A phenylalanine on one of the target's strands stands out at this site, enclosed by side chains from two helices of the starting binder. A second phenylalanine lies close by, and a helical stretch rich in leucine and isoleucine forms the other side of the surface. The target is carbon monoxide dehydrogenase from a Nitrospirota bacterium, and the binder is a 71-residue helical minibinder. All structures and binding outcomes here are computed predictions, and none comes from an experiment.

Target sequence: MPETKKIFEVNAPIEKVWGFLRDMKQVGSCVPGCEGVCIVNEKDTDWKVMVSFGPFSKTIIMRAHTTLEDPPSKGEWTATGDDLYTKGSVELKKISEHKTEVTYWSSVSANGILAKLAEPIIKLKISADAAQFAECVKRKVEGKE

Starting binder sequence: SSSSAAALSRLISLVEYAVSVKDPDAKELRALIAAADDLLENAFNEGELPPEYRDSVERIRDKAKEMLAAQ

Predicted starting complex, target first:
Amino acid sequence: MPETKKIFEVNAPIEKVWGFLRDMKQVGSCVPGCEGVCIVNEKDTDWKVMVSFGPFSKTIIMRAHTTLEDPPSKGEWTATGDDLYTKGSVELKKISEHKTEVTYWSSVSANGILAKLAEPIIKLKISADAAQFAECVKRKVEGKE
Amino acid sequence: SSSSAAALSRLISLVEYAVSVKDPDAKELRALIAAADDLLENAFNEGELPPEYRDSVERIRDKAKEMLAAQ
Repeated sequence: MPETKKIFEVNAPIEKVWGFLRDMKQVGSCVPGCEGVCIVNEKDTDWKVMVSFGPFSKTIIMRAHTTLEDPPSKGEWTATGDDLYTKGSVELKKISEHKTEVTYWSSVSANGILAKLAEPIIKLKISADAAQFAECVKRKVEGKE
Repeated sequence: SSSSAAALSRLISLVEYAVSVKDPDAKELRALIAAADDLLENAFNEGELPPEYRDSVERIRDKAKEMLAAQ
């Protein structure tokens, strides 16, 4: 099962970083391809993600479910689409009053015939997405947007 | 290098599409085959991508050809 882990620092108090990460519409602005997030209830959100390929585009609907929330330091979730299952976690560690370490982890399971053949390359894609996410979170929380 | 970065971007686009497509139609299968062939000819054969990913791209192309022939 392809997975990635990204560790990065945010120059902000842990409560500020946590507050950003629990705001799903703000988090959605840092997810590559995300066109919108709809709050379904306190633990469930629907995510609309567009994937483009030449003249083709596909919109994927992913339903995310919060499986653990331990403020201000840990969150876990799953997300399910047609042939995609993802899960992930975020863990925050206070380094100082104005510096927080974020450990982001995610994994993807794809159940399509072509998707299984792409498995050796999927890690490249999810690692690139995690790097973009981390950079965006850092920028937005630190107020540099 | 910027040449390798462009090739990597094309590889990731192929993967995103291969992972996202449910029950691809003939047009989608032909697009996958063309993109895979382009990567093999114009990126892997030119040494612009790590060779360990070549097998996966070849298998995606070959499977897409099988699926197209079965339609």

Each design adds binder mutations to the working design, the best one so far, and is compared with it.

## Design 1

S13→I, V15→W and K63→M have a strongly negative predicted effect. In helix 1, W15 keeps the valine's contacts with target A118, I121 and I122 and extends to K125, while I13 settles against target F53. In helix 3, M63 keeps the lysine's partners. Binder V19 loses target I122, so the bulky tryptophan may be displacing its neighbours, though its share is not isolated. The starting sequence remains the working design.

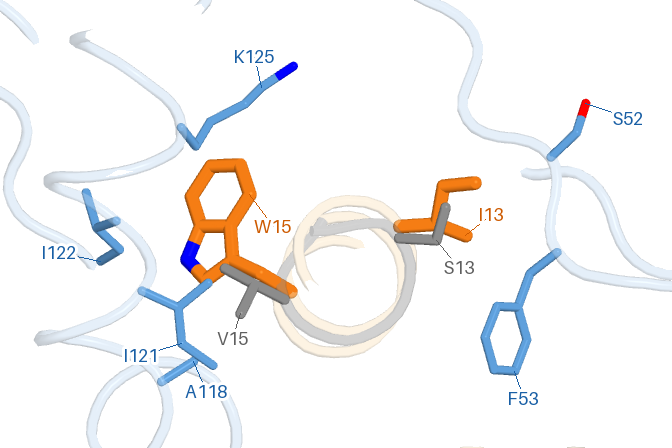
V15→W and S13→I near target F53, A118, I121, I122 and K125, with old side chains in gray, new ones in orange and target residues in blue. Each close-up shows one of several predicted models, with close polar atoms joined by dashes; the description keeps to bonds found in a majority of the models.

## Design 2

With E16→P and Y17→L in helix 1, the predicted effect is neutral. Proline keeps target V51 but gives up the salt bridge to K125, and leucine keeps target F53 but loses F56. New packing by binder I12, S13 and V15 may offset these losses. Neither mutation is kept.

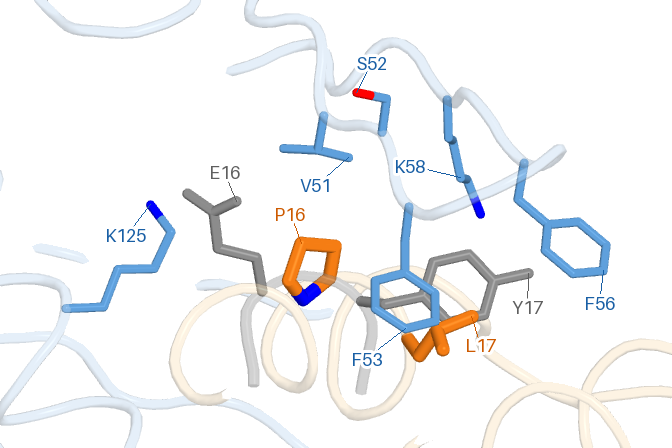
Y17→L and E16→P beside target V51, F53, F56 and K125.

## Design 3

The predicted effect of L11→M with I60→K is strongly negative. In the working design, binder L11 rests on target I121, and binder I60 on target L117 and A118. The variant cannot be placed reliably, so its contacts are unknown. Putting a charge against that nonpolar patch is a plausible cost. Both mutations are dropped.

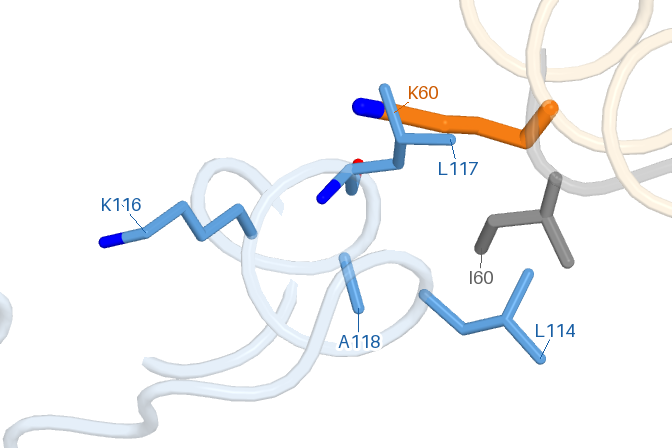
I60→K, overlaid on the working design's pose, near target L114, L117 and A118.

## Design 4

K27→F and M67→S give a negative predicted effect. In helix 2, the new ring meets target F56, as the lysine already does. In helix 3, the short serine loses the methionine's hold on target L114, while binder S56 and I60 lose target P120 and L117, respectively. Looser packing along this helix may explain the result, and the pair is set aside.

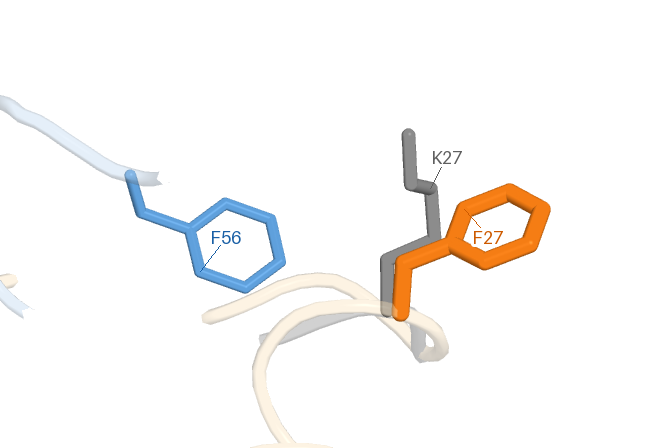
K27→F next to target F56.

## Design 5

Combining L11→K, S20→F and S56→E has a large negative predicted effect. Beforehand, L11 touches target I121, S20 touches target I60, and S56 hydrogen-bonds to the backbone of target L117 while lying against P120 and I121. No dependable pose emerges afterwards. The long, charged side chains probably suit the nonpolar surface around target I121 poorly, but no single mutation can be blamed. The working design stands.

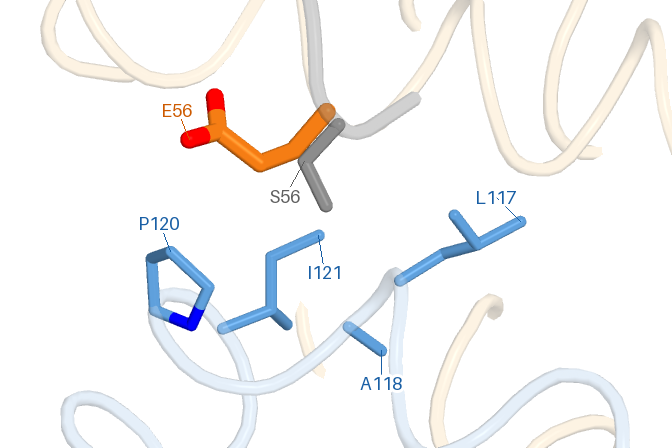
S56→E with target L117, A118, P120 and I121.

## Design 6

For Y17→W and A35→D, the predicted effect is neutral. The tyrosine touches target F53 and F56, and the larger tryptophan also spreads over V51, S52, S57 and K58. In helix 2, D35 still meets target F53, but a carboxylate is a poor partner for that ring and may cancel a gain from the tryptophan. The pair is not adopted.

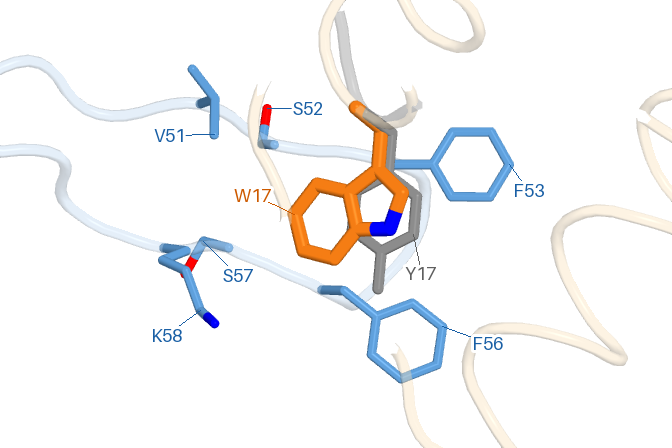
Y17→W among target V51, S52, F53, F56, S57 and K58.

## Design 7

Y17→W is now paired with S20→I, and the predicted effect is positive. W17 again reaches beyond target F53 and F56 to V51, S57 and K58. At the end of helix 1, I20 exchanges the serine's contact with target I60 for V51 and K58. Binder A18 also gains packing on target L114 and a backbone hydrogen bond with A115. Broader nonpolar coverage of the strands is a likely reason. This becomes the working design.

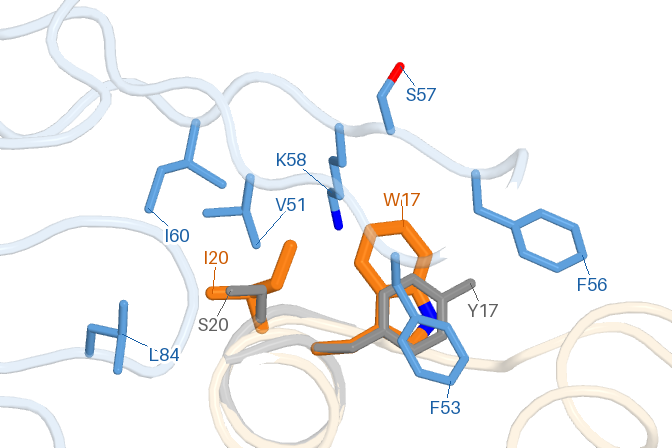
Y17→W and S20→I with target V51, F53, F56, K58 and I60.

## Design 8

S13→L and K63→I produce a strongly negative predicted effect. Like the serine, L13 only grazes target S52 and F53, and I63 keeps the lysine's contacts with target I113, L114 and L117. Binder S56 loses target P120, but the contacts do not explain so large a drop. Both are discarded.

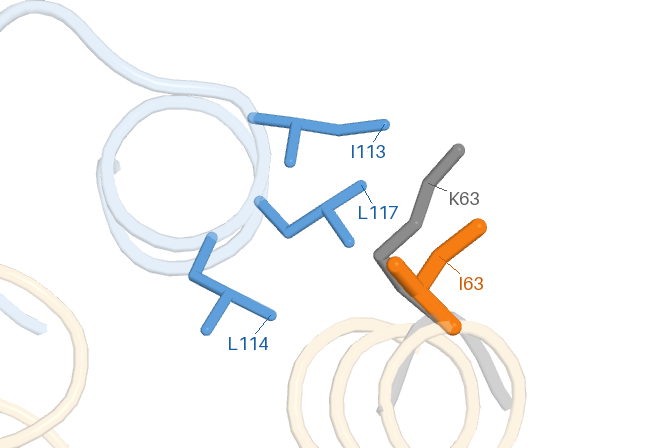
K63→I beside target I113, L114 and L117.

## Design 9

With W17→E and A64→I, the predicted effect is strongly negative. Of the tryptophan's broad footprint, glutamate retains only target F53, and binder A18 loses its hydrogen bond to target A115. In helix 3, I64 presses on target L114, which the alanine hardly reaches. Uncovering the strands probably outweighs that gain, and W17 and A64 stay.

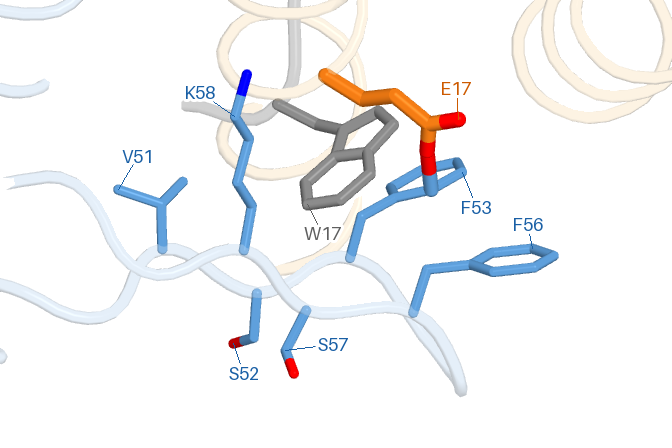
W17→E against target V51, S52, F53, F56, S57 and K58.

## Design 10

The predicted effect of K27→G, E28→D and R59→L is negative. The shortened residues at 27 and 28 both lose steady contact with target F56, while L59 stays on target L117 as the arginine does. Binder A18 also lets go of target L114 and A115. Reduced cover over target F56 may contribute, as may glycine's tendency to weaken a helix. None is carried forward.

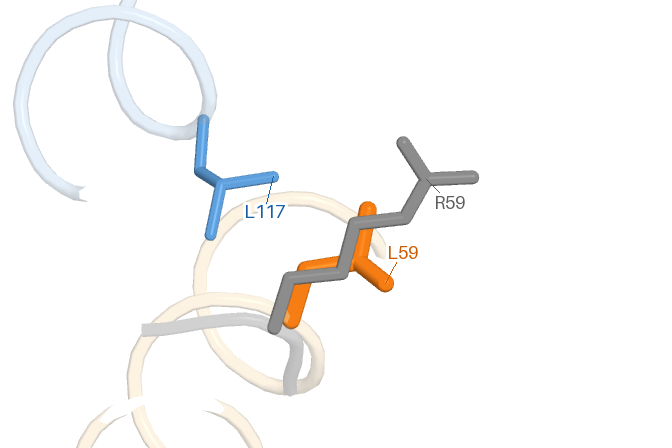
R59→L next to target L117.

## Design 11

E28→L together with I60→M has a negative predicted effect. L28 adds target F53 to the existing contact with F56, and M60 keeps the isoleucine's partners, target L117 and A118. Binder W17 gains a hydrogen bond to the backbone of target S52, but binder A18 loses its bond to target A115, and binder S56 leaves target P120. These mixed changes offer no clear cause. The working design is unchanged.

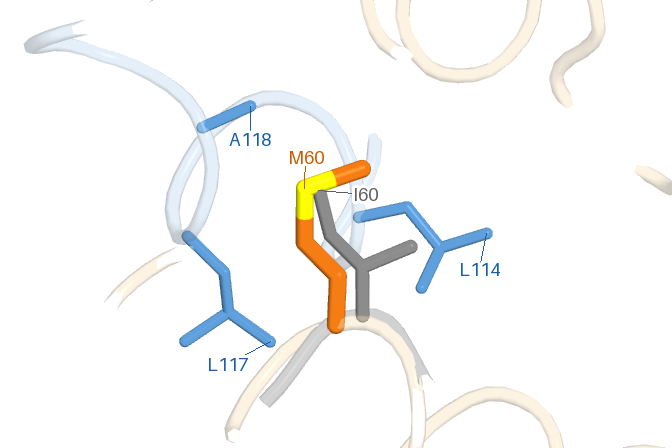
I60→M near target L114, L117 and A118.

## Design 12

L8→K, I12→L and A18→V, all in helix 1, have a positive predicted effect. K8 still lies on target L124, presumably through its aliphatic stem, and L12 reaches target L124 as well as K125. V18 keeps target L114 but loses the backbone hydrogen bond to A115, so that bond appears dispensable. Leucine's reach and preference for helices may help, although contacts elsewhere are both gained and lost. All three enter the working design.

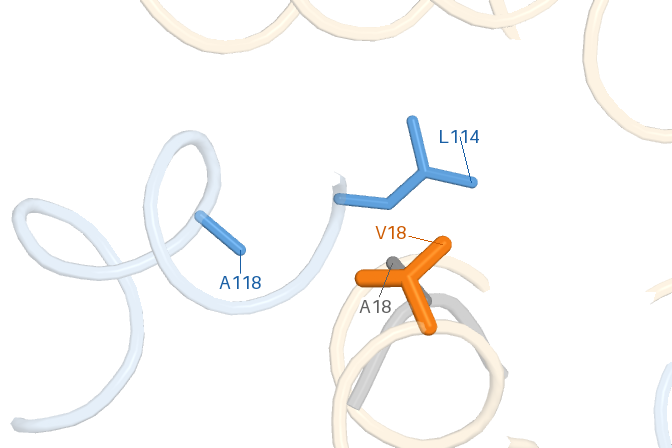
A18→V beside target L114 and A118.

## Design 13

For E28→Q and L32→F in helix 2, the predicted effect is negative. Q28 remains on target F56, and F32 keeps the leucine's contact with target F53 while adding L114. The added packing does not account for the decline; one possibility is that the ring fits this space less comfortably than leucine. Neither is retained.

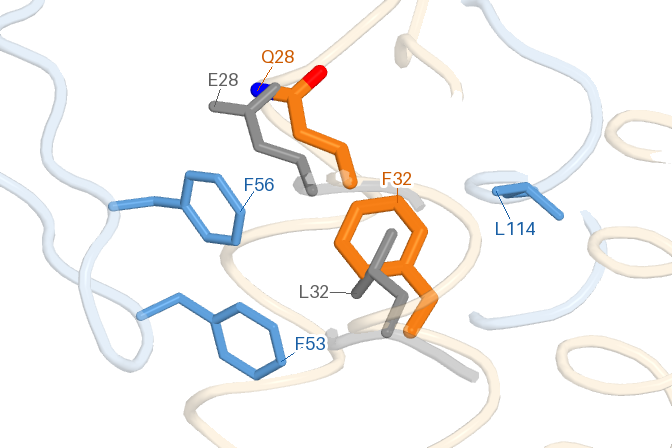
L32→F and E28→Q with target F53, F56 and L114.

## Design 14

L12→I and M67→L yield a negative predicted effect. Back as isoleucine, residue 12 keeps target K125 but loses L124, whereas L67 touches target L114 as the methionine does. This fits a benefit from leucine at 12, though the change at 67 could also matter. L12 and M67 stay in place.

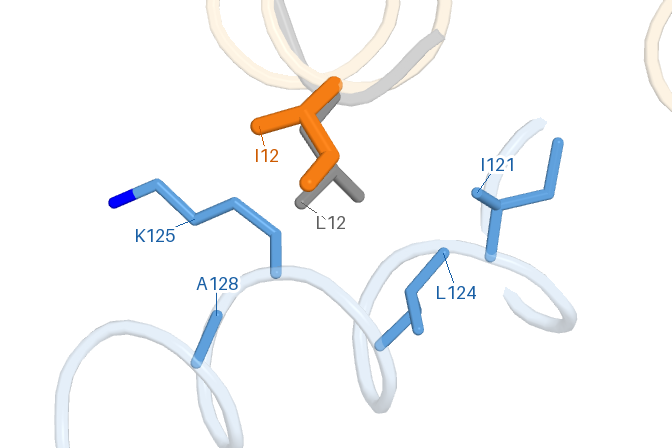
L12→I near target I121, L124, K125 and A128.

## Design 15

The predicted effect of E16→T with E28→Q is neutral. Threonine keeps the packing on target V51 and K125. It gives up the salt bridge to K125 but also removes a negative charge close to target D129, and the two changes may balance. Q28 continues to touch target F56. The pair is not taken forward.

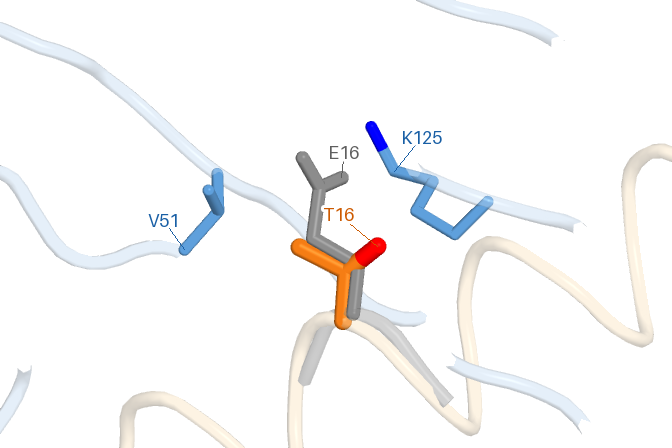
E16→T beside target V51 and K125.

## Design 16

E16→T is now combined with A64→L, for a positive predicted effect. T16 again holds target V51 and K125 while shedding both the salt bridge and the like-charge pairing with D129. L64, like the alanine, scarcely reaches target L114. Binder V19 gains target A115, while binder V15, V18 and S56 lose some packing. Comparison with design 15 hints at a role for L64, perhaps within the binder's own core, but those designs also differ at 28 and the contacts do not settle it. Both mutations join the working design.

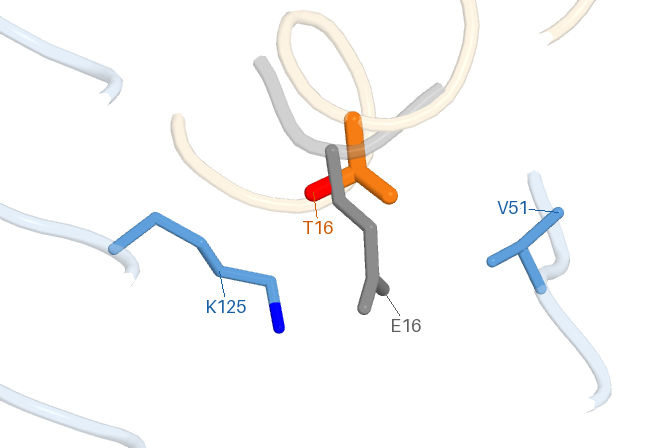
E16→T with target V51 and K125.

## Design 17

With W17→S and K63→I, the predicted effect is negative. Serine touches only target F53, leaving the tryptophan's other strand partners behind, and I63 keeps target L114 but loses I113. Binder L14 and A35 also come away from target F53. Thinner packing on both sides of the site is the likely cost, and both mutations are dropped.

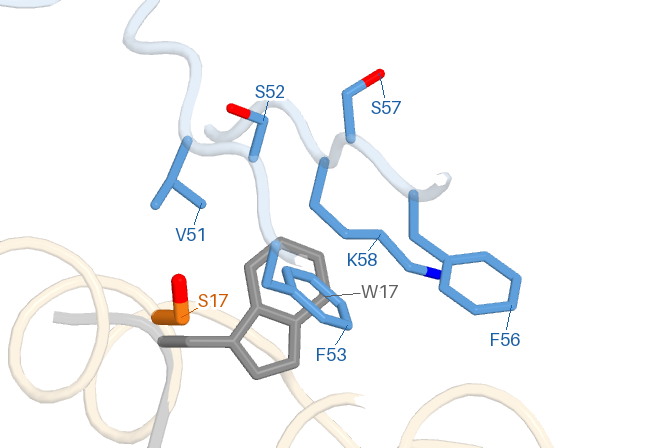
W17→S among target V51, S52, F53, F56, S57 and K58.

## Design 18

L32→F and Y53→Q have a large negative predicted effect. In helix 3, the binder's tyrosine spans target P120, I121 and L124, whereas glutamine reaches only I121. F32 stays on target F53. Losing the tyrosine's broad ring is a plausible cause, but L32→F also appears in the unfavourable design 13 and may share the blame. The working design holds.

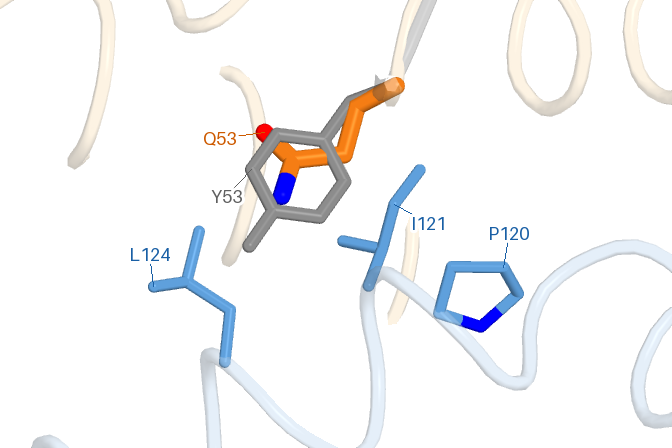
Y53→Q next to target P120, I121 and L124.

## Design 19

For K8→M and K63→M, the predicted effect is neutral. M8 lies on target L124 and M63 on target I113 and L114, just as the lysines do. This suggests that a long, flexible chain serves at these positions with or without a charge. The lysines are kept.

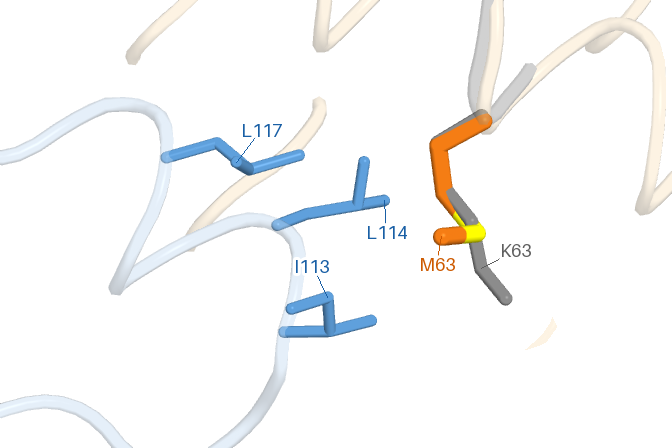
K63→M near target I113, L114 and L117.

## The resulting binder

Design 16 is the best overall, with predicted binding far better than that of the starting sequence. It carries L8→K, I12→L, E16→T, Y17→W, A18→V, S20→I and A64→L, and its interface is modelled with confidence.

Final binder sequence: SSSSAAAKSRLLSLVTWVVIVKDPDAKELRALIAAADDLLENAFNEGELPPEYRDSVERIRDKLKEMLAAQ

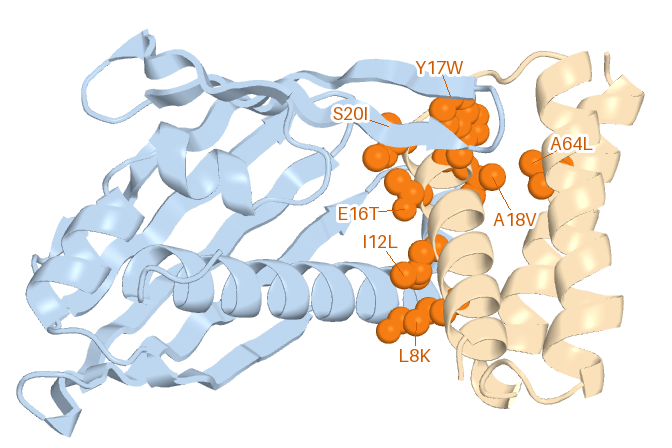
The whole final complex, with the target in pale blue, the binder in pale orange and side chains that differ from the start as orange spheres.

## What the target wants

On the target's strands, the predictions favor broad nonpolar cover. Binder W17 lies across target V51, F53, F56 and their neighbours, and brings a gain when paired with isoleucine at 20. Binder L14, L32 and A35 surround target F53, while binder E28 and A31 meet target F56.

On the target's helical side, they favor keeping aliphatic residues at binder 11, 15 and 60, with leucine at 12 reaching target L124 and K125. The best design also retains tyrosine at 53, a small hydrogen-bonding serine at 56, and methionine at 67 against target L114. Charge appears optional at binder 8, 16 and 63, and threonine at 16 is favored in combination with leucine at 64.

The predictions disfavor combinations that put charges at binder 11, 56 or 60, replace W17 with glutamate or serine, or strip packing from 27, 28, 53 or 67. Designs with an aromatic ring at 15 or 32, or isoleucine at 63, also fare worse, so extra bulk or extra contacts alone do not ensure better predicted binding. Because every mutation is tested alongside others, each of these single-position preferences remains an inference.